# Substitutions in an antibody Fv against a Corallincola DUF6471 protein

The starting design is an antibody Fv whose heavy and light chains both reach a largely helical face of the target, a DUF6471 domain-containing protein from Corallincola. Structures and binding outcomes here are model predictions, so experiments might show something different.

Target sequence: MTTDTPPAFDSVIKRLVRTMMAQSGMTYAELSKQLYLQFGTTQLDNNLRSKVNKGKMSADLFIQILSVCKFSVSPEIVKQVIEATQSQ

Starting design: VH: QVQLQQSGAEVMKPGASVKISCKGTGYTFTKSVMEWVKQRPGHGLERIGEIFLPIDSTNYNEKFRGKATFTADKSSKTAYMQLSSLTSEDSAVYYCARITVGKEITAYWGQGTSVTVSS VL: DVLMTQTPLSLPVSLGDQASISCRSSQSLDNILGISYLEWYLQKPGQSPKLLIYKASNRFSGVPDRFSGSGSGTDFTLKISRVEAEDLGVYYCFQRSYTPSTFGGGTKLEIK

The two are predicted to dock like this:
């Protein structure tokens, strides 16, 4: 039993990226390859898995993942992120 | 200057296996994606799959699963494709090609390796 | 898999003519940043394919300016403003937006 709960925003980012990967059929190995090919970004699959599991990544990396996964950010997704941030 | 040098032509019997090499020079071999492409006489280009060298991740077109196997030797800067259980339908020219990072283009192709399967 | 359909399959021309080759994808090739990962290749008889156009409209280094690519979404065009003898061969479009990446069926540019 942990004494610290991750911030709600971290959980939202983790959920969003996993949803994007699932909808696009993207594995971490394929995500690593596409980030490298499209943007020159060097993120090995284990690094990506760790960042997703922690819910911590740069905005640049997150935008690149959106692009690779062909995911559109909807007003509902934006609302969910804002609500999670404000719950603190 | 980027160069991809493939191994020479092969004449094989049905049921055998063949391994085609592709040596890449003039770039950082371990920071690349190597593609493999098949072209039967009188046919178009057919993509077999690729290997992402930083993590040795392979993807194959479903048609070639179990037929083609990609490997690489990073120290010799050489990628390999093995074709197993050869049939006459495997008679083709096979190309390796490299994807350029940041532009995501296939600008560099090997010269092709002819494989002929005959009884 | 993304299906790439090229038309026409064969395009007979006279030297000096304009030529136009169409490529249509079964899904939009645009990413969220508005980039279409669509390439055009020329394969001359007995040679490896050579890259002409990338990201739908960018000419690769050393490609003459008589070649131009255009299009977005699902519809793409390669134009050759004045066909020369060295332009003859088979043209392929290729999408890199989706895995697996796929080729079109090819368009043979040949002399009438």
């Amino acid at each position: 039993m942990t004494t610290d709960t991750p911030p709600a925003f971290d959980s939202v980012i983790k959920r969003l990226v996993r949803t994007m990967m699932a909808q696009s059929g993207m594995t971490y190995a394929e995500l690593s390859k596409q980030l490298y090919l499209q943007f020159g970004t060097t993120q090995l699959d284990n690094n990506l898995r760790s960042k997703v599991n922690k819910g911590k990544m740069s905005a640049d990396l997150f935008i690149q993942i959106l692009s690779v996964c062909k995911f559109s950010v909807s007003p509902e997704i934006v609302k969910q992120v804002i609500e999670a941030t404000q719950s603190q | 200057q980027v160069q991809l040098q493939q191994s020479g032509a092969e004449v094989m019997k049905p049921g055998a296996s063949v391994k085609i090499s592709c040596k890449g020079t003039g770039y950082t071999f371990t920071k690349s994606v190597m593609e493999w492409v098949k072209q039967r006489p009188g046919h178009g280009l057919e993509r077999i799959g690729e290997i992402f060298l930083p993590i040795d991740s392979t993807n194959y077109n479903e048609k070639f699963r179990g037929k083609a196997t990609f490997t690489a030797d990073k120290s010799s800067k050489t990628a390999y494709m093995q074709l197993s259980s050869l049939t006459s339908e495997d008679s083709a020219v096979y190309y390796c090609a490299r994807i350029t990072v940041g532009k995501e283009i296939t600008a560099y192709w090997g010269q092709g390796t002819s494989v002929t399967v005959s009884s | 898999d993304v299906l790439m359909t090229q038309t026409p399959l064969s395009l007979p021309v006279s030297l000096g003519d304009q030529a136009s080759i169409s490529c249509r994808s079964s899904q939009s090739l645009d990413n969220i940043l508005g980039i279409s990962y669509l390439e055009w290749y020329l394969q001359k008889p007995g040679q490896s394919p050579k890259l002409l156009i990338y990201k739908a409209s960018n000419r690769f280094s050393g490609v003459p300016d008589r070649f131009s690519g255009s299009g977005s979404g699902t519809d793409f065009t390669l134009k050759i403003s004045r066909v020369e003898a060295e332009d003859l061969g088979v043209y392929y479009c290729f999408q890199r937006s989706y895995t697996p990446s796929t080729f079109g069926g090819g368009t043979k540019l040949e002399i009438k």

Residues are numbered sequentially along each chain, not by an antibody scheme. Heavy-chain V33, F52, I99 and V101 lie against the stretch of target from S32 to L37, and heavy-chain E50 forms a salt bridge with target K33. The light chain's CDR-L1 covers target Q38, F39, L66 and S67, while CDR-L3 reaches target E30, Q34 and K70. Each candidate is built from the parent, the best design so far.

## Heavy-chain K31F and I99M

With the parent as the baseline, K31F in CDR-H1 and I99M in CDR-H3 greatly raise predicted affinity. K31 offers only a backbone hydrogen bond to target Y36. F31 keeps it and lays its ring against target Y36, T42 and L44, while M99 touches target L37 as I99 did. Nearby, heavy-chain P54 meets target L44, and heavy-chain G102 gains a backbone hydrogen bond with target L37. Burying a flat, nonpolar ring plausibly helps, though the pair shares the credit. This candidate becomes the parent.

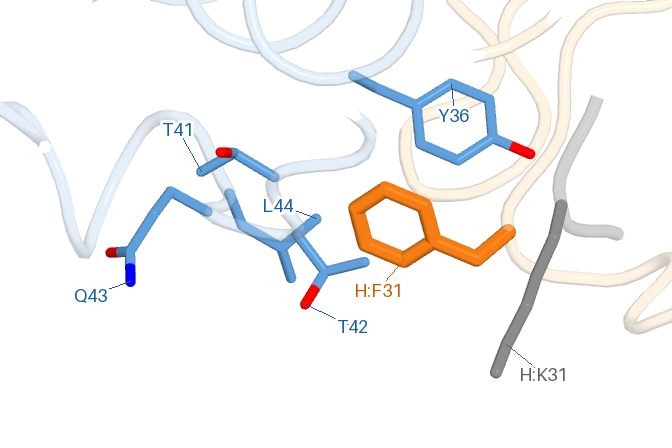
Heavy-chain K31F beside target Y36, T42 and L44, with the old side chain gray, the new one orange and target residues blue. Here and below, any dashes link polar atoms that lie close in one sampled model; the text follows the consensus of the predictions, so the two can differ.

## Heavy-chain S32T

With S32T in CDR-H1, the modelled complex seems more loosely bound. Serine and threonine both only graze target Y36, so the contacts do not explain the loss. The parent stays.

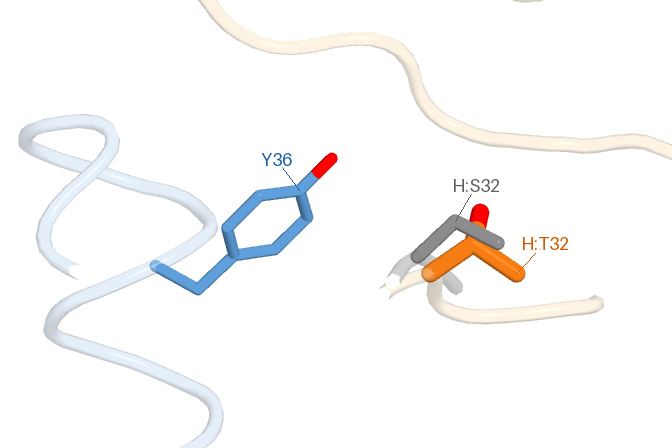
Heavy-chain S32T beside target Y36.

## Light-chain L33I and T99K

Against the parent, the variant with L33I in CDR-L1 and T99K in CDR-L3 loses heavily on predicted affinity. T99 hydrogen-bonds to target E30 and Q34, whereas K99 finds no lasting partner, despite a charge that might suit E30. I33 loses leucine's faint contact with target S67, and neighboring light-chain N31 and I32 also let go of S67. Both loops appear disturbed, and neither substitution is kept.

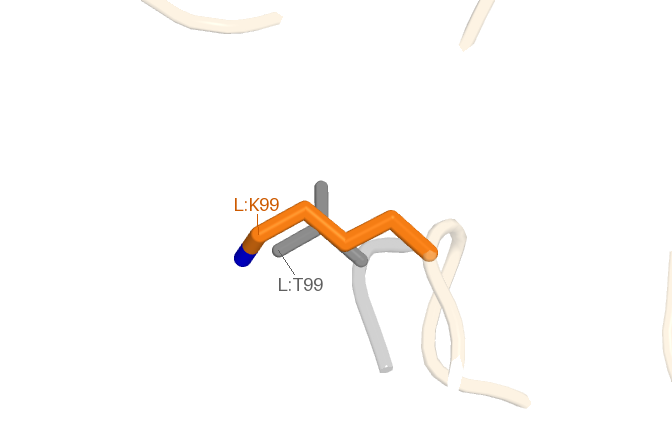
Light-chain T99K, with the old binder laid onto the new pose and no target residue near enough to draw.

## Heavy-chain E50Q, S57P and R98K with light-chain D30P

The predicted outcome for these substitutions, spread over CDR-H2, CDR-H3 and CDR-L1, is a large loss against the parent. The candidate cannot be placed reliably on the target, so its contacts are unknown. E50Q removes the charge that pairs with target K33, and the prolines may constrain their loops, but no cause is isolated. The set is dropped.

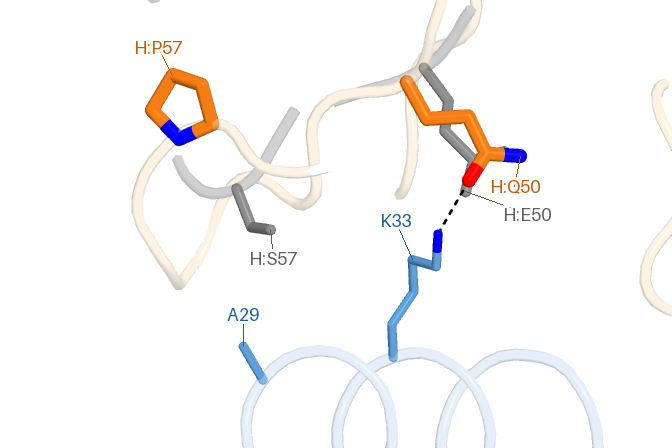
Heavy-chain E50Q and S57P near target A29 and K33.

## Light-chain Y98N

Y98N in CDR-L3 keeps predicted affinity about level with the parent. Tyrosine rests against target K70, while the smaller, polar asparagine hydrogen-bonds to it. A backbone bond to K70 is lost at light-chain S97 and gained at light-chain S28. These exchanges seem to cancel, and the parent is unchanged.

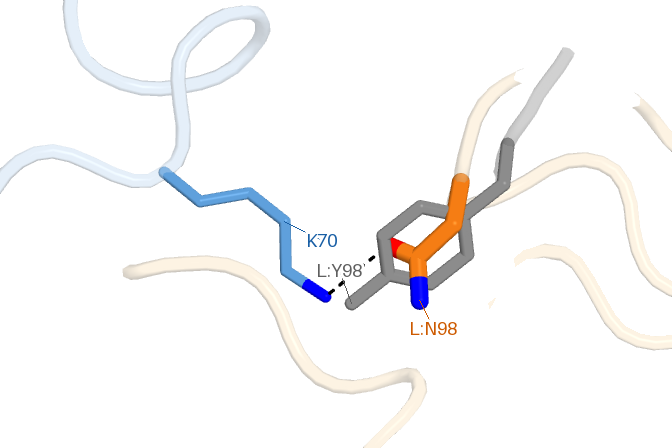
Light-chain Y98N beside target K70.

## Heavy-chain F31Q and V33F with light-chain I32N and Y98Q

With these substitutions in CDR-H1, CDR-L1 and CDR-L3, the modelled complex seems far more loosely bound. Q31 retains the backbone bond to target Y36 but none of the ring's packing, while F33 meets the same residues as valine. N32 trades nonpolar contact with target L66 and S67 for hydrogen bonds to the backbone of target L66 and F71, and Q98 hardly reaches target K70. The new polar bonds apparently cannot replace the lost packing. Nothing is carried forward.

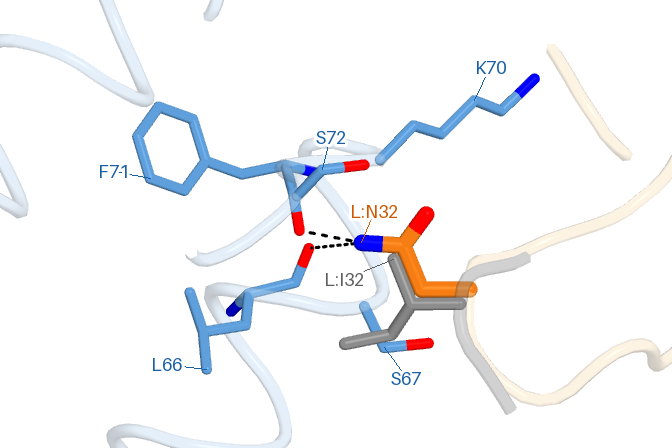
Light-chain I32N among target L66, S67, K70 and F71.

## Heavy-chain F31L

Against the parent, the F31L variant loses by a wide margin on predicted affinity. Leucine still touches target Y36 but misses T42 and L44, and heavy-chain P54 also leaves L44. This lone CDR-H1 substitution suggests that hydrophobicity is not enough: the patch seems to need the reach and flat face of a ring. F31 stays.

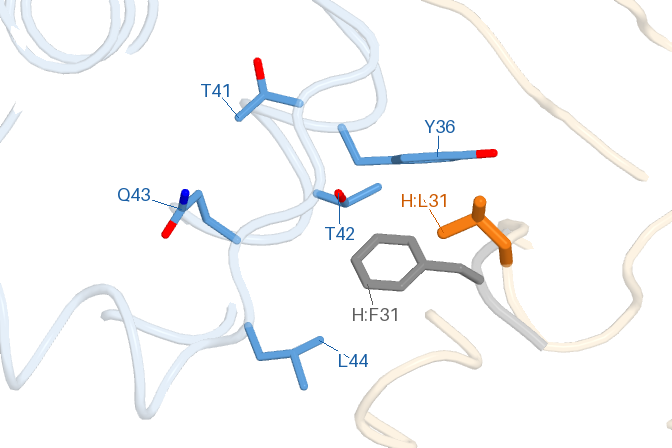
Heavy-chain F31L beside target Y36, T42 and L44.

## Heavy-chain I55K and N59Y with light-chain L33Y and Y37Q

The predicted outcome for these CDR-H2 and CDR-L1 substitutions is a loss against the parent. K55 makes a salt bridge with target D45 but gives up isoleucine's contact with target A29. Y33 settles against target S67, and Y59 remains peripheral. Q37 loses both the packing and the hydrogen bond that tyrosine makes with target Q38. A salt bridge at the edge, where water competes, may be too little compensation. The parent stays.

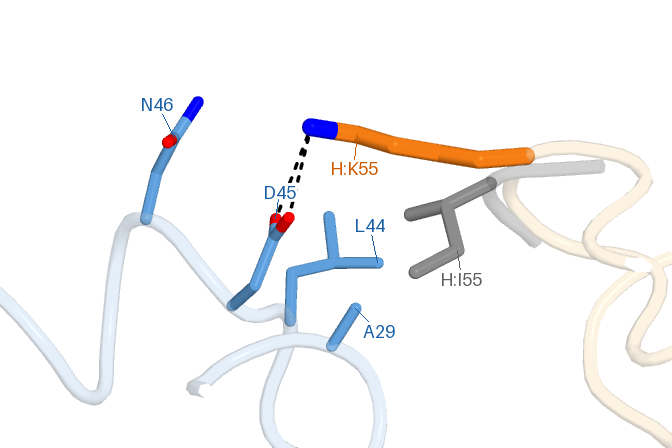
Heavy-chain I55K near target A29, L44 and D45.

## Heavy-chain S32K with light-chain I32V, Y37K and S97T

With the parent as the baseline, these substitutions in CDR-H1, CDR-L1 and CDR-L3 sharply lower predicted affinity. No dependable binding geometry emerges. Valine shortens a side chain that lies against target L66, S67 and K70, and K37 puts a charge where a ring meets target Q38. Either could matter, and the whole set is dropped.

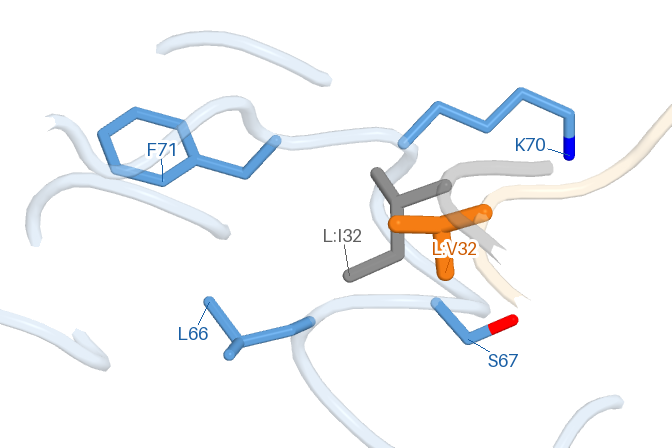
Light-chain I32V near target L66, S67 and K70.

## Heavy-chain V33I, P54E and G102M with light-chain Y98F

With these changes to all the heavy-chain CDRs and CDR-L3, the modelled complex seems much more loosely bound. Its arrangement is too uncertain to read. P54E introduces a charge beside nonpolar target L44, and G102M adds bulk where the backbone bonds to target L37. Both are plausible liabilities, but neither is tested alone. The parent stays.

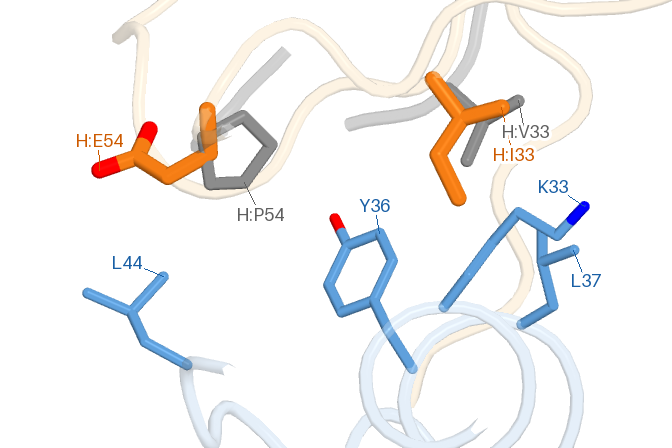
Heavy-chain V33I and P54E near target K33, Y36, L37 and L44.

## Heavy-chain E50I and V101I with light-chain N31V and R96K

Against the parent, this variant, altered in CDR-H2, CDR-H3, CDR-L1 and CDR-L3, loses badly on predicted affinity. The model settles on no trustworthy placement. Isoleucine cannot make E50's salt bridge to target K33, and valine cannot make N31's side-chain hydrogen bond to target S67, so stranded polar groups may contribute. None of the substitutions is kept.

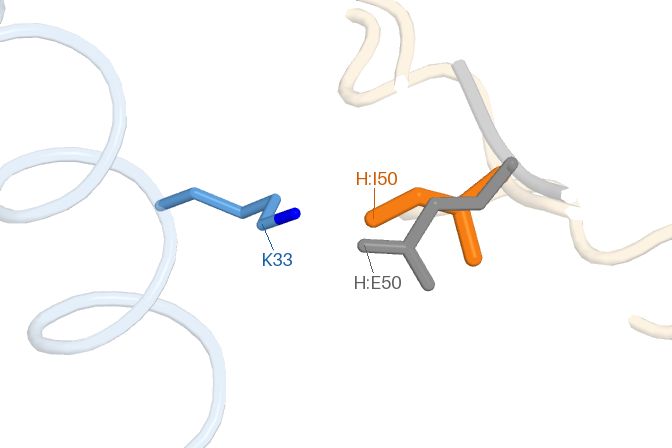
Heavy-chain E50I beside target K33, with the variant laid onto the earlier design's pose.

## Heavy-chain E50D

The predicted outcome for E50D in CDR-H2, compared with the parent, is a gain. Aspartate keeps both the packing and the salt bridge with target K33. Heavy-chain I55 regains target L44, although heavy-chain M99 leaves target L37 and framework R47 now sits near the like charge of K33. The shorter acid may hold the lysine in a better position, but the contacts alone do not show why. This candidate becomes the parent.

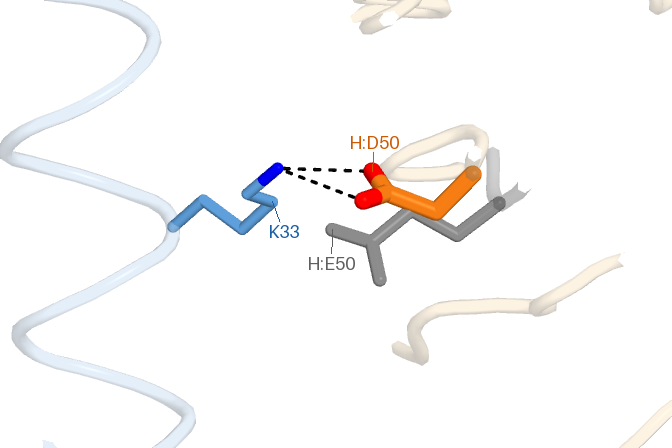
Heavy-chain E50D beside target K33.

## Light-chain L29D, D30W, Y37F and Y98N

With the parent as the baseline, these CDR-L1 and CDR-L3 substitutions raise predicted affinity. Positions 29 and 30 previously have little or no target contact. Now both make backbone hydrogen bonds with target K70, and the broad W30 ring covers target K70, F71 and S72. F37 still lies against target Q38, without tyrosine's hydrogen bond. N98 only brushes K70, and light-chain T99 releases target E30 and Q34. The new grip on the target's K70 loop probably outweighs those losses. All these substitutions enter the parent.

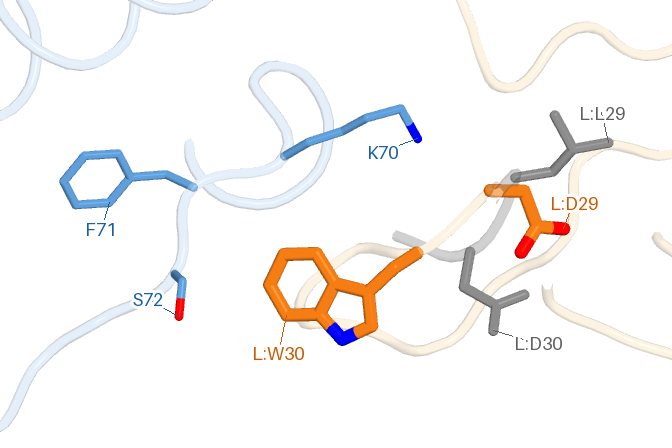
Light-chain D30W and L29D beside target K70, F71 and S72.

## Light-chain F37Y

With F37Y in CDR-L1, the modelled complex seems about as tightly bound. The restored hydroxyl bonds to the backbone of target Q38, and the ring packs as before. That bond may only repay the cost of shedding water. The result also suggests Y37F contributes little to the preceding gain. The parent keeps F37.

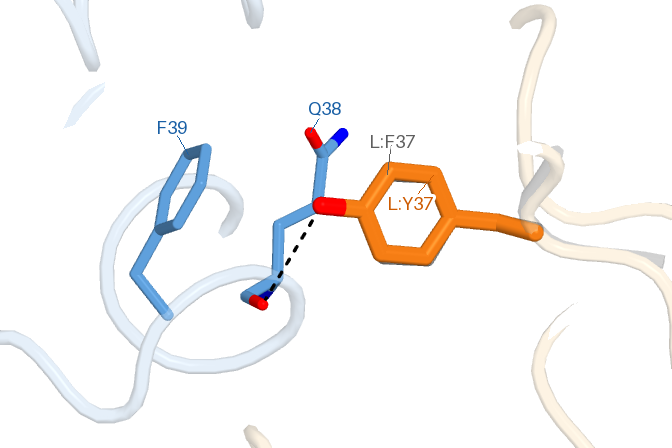
Light-chain F37Y beside target Q38 and F39.

## Heavy-chain P54V and light-chain I35L

Against the parent, the variant with P54V in CDR-H2 and I35L in CDR-L1 loses on predicted affinity. Valine touches target L44 as proline does, and L35 makes firmer contact with target F39. These contacts do not account for the loss, though proline's rigidity may help shape its loop. The parent stays.

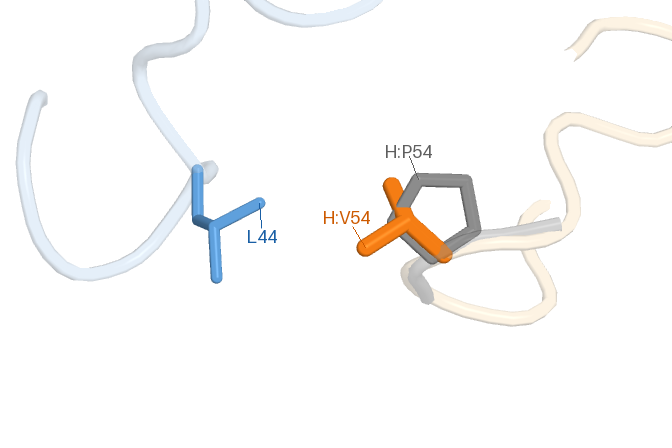
Heavy-chain P54V beside target L44.

## Heavy-chain F31K with light-chain D29L, W30V and F37Y

The predicted outcome for these CDR-H1 and CDR-L1 substitutions is a large loss against the parent. K31 keeps only its backbone bond to target Y36. L29 and V30 scarcely reach target K70, and the contacts with target F71 and S72 vanish. Since F37Y alone makes little difference, the loss probably arises at the other positions. The set is dropped.

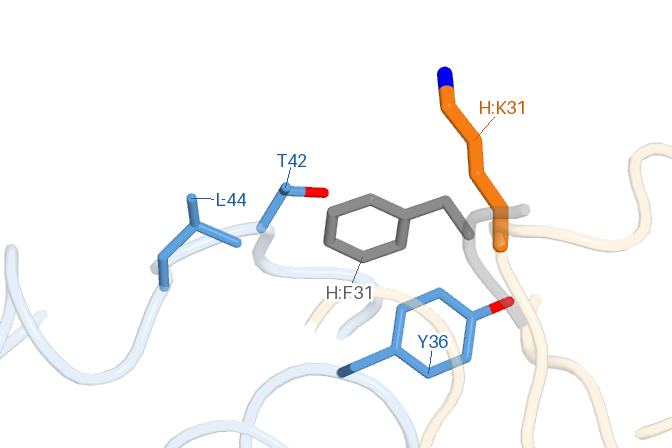
Heavy-chain F31K near target Y36, T42 and L44.

## Heavy-chain S32H and F52M with light-chain W30Y and F37G

With the parent as the baseline, these substitutions in CDR-H1, CDR-H2 and CDR-L1 greatly lower predicted affinity. The complex is too poorly defined to assign contacts. F52M removes a ring from target S32, K33 and Y36, F37G removes one from target Q38, and W30Y shrinks another. Lost aromatic surface is a reasonable but unproven explanation. The parent stays.

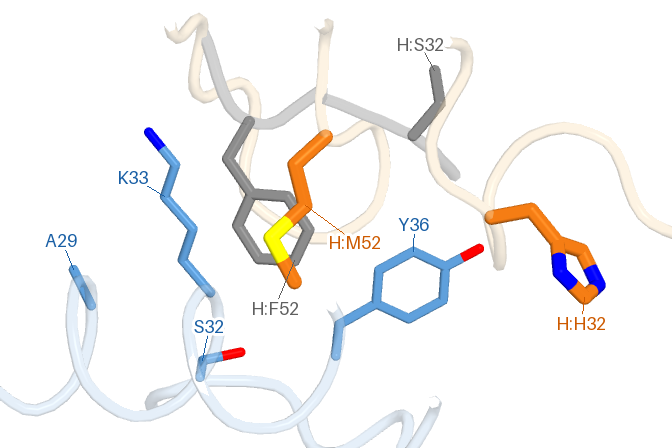
Heavy-chain F52M and S32H near target S32, K33 and Y36.

## Heavy-chain F31K and light-chain W30D

With F31K in CDR-H1 and W30D in CDR-L1, the modelled complex seems more loosely bound. K31 only skims target Y36. D30 keeps the backbone bond to target K70 but none of tryptophan's packing across target K70, F71 and S72. Both rings leave together, so their shares cannot be separated. Neither substitution is kept.

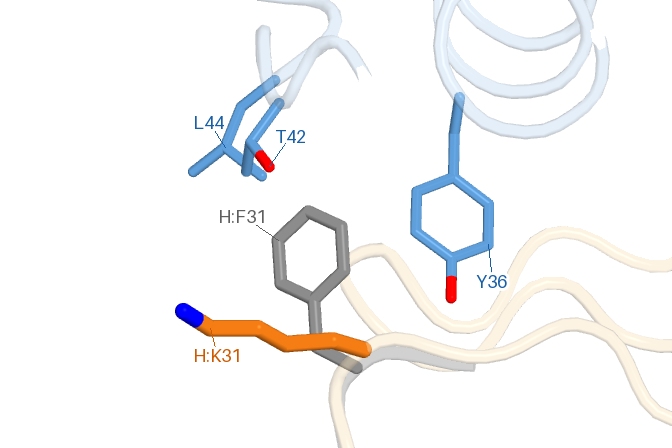
Heavy-chain F31K near target Y36, T42 and L44.

## The resulting design and what the target favors

The best design carries heavy-chain K31F, E50D and I99M with light-chain L29D, D30W, Y37F and Y98N. Its modelled interface is confident, and it is predicted to bind far better than the starting design.

Final design: VH: QVQLQQSGAEVMKPGASVKISCKGTGYTFTFSVMEWVKQRPGHGLERIGDIFLPIDSTNYNEKFRGKATFTADKSSKTAYMQLSSLTSEDSAVYYCARMTVGKEITAYWGQGTSVTVSS VL: DVLMTQTPLSLPVSLGDQASISCRSSQSDWNILGISFLEWYLQKPGQSPKLLIYKASNRFSGVPDRFSGSGSGTDFTLKISRVEAEDLGVYYCFQRSNTPSTFGGGTKLEIK

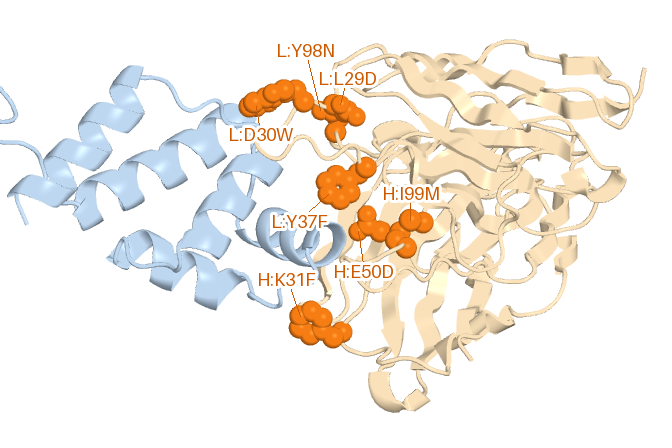
The whole final complex, with the target pale blue, the binder pale orange and side chains that differ from the start as orange spheres.

The predictions favor an aromatic ring at heavy-chain 31, spanning target Y36, T42 and L44, and an acid at heavy-chain 50 for target K33, with aspartate ahead of glutamate. Both preferences have support from single substitutions. Around them, heavy-chain V33, F52, P54, I55 and V101 supply nonpolar packing, and G102 supplies a backbone bond to target L37.

On the light chain, the predictions favor W30 across target K70, F71 and S72, with D29 beside it, although this evidence comes from combined substitutions. N31 hydrogen-bonds to target S67, while hydrophobic I32 and L33 cover the surface around it. Position 37 accepts phenylalanine or tyrosine against target Q38, and position 98 tolerates tyrosine or asparagine.

The predictions argue against shrinking the contact rings, neutralizing heavy-chain 50, or trading nonpolar packing for an extra hydrogen bond or salt bridge, though much of that evidence is also from grouped changes. Even conservative swaps deserve caution, as heavy-chain S32T shows.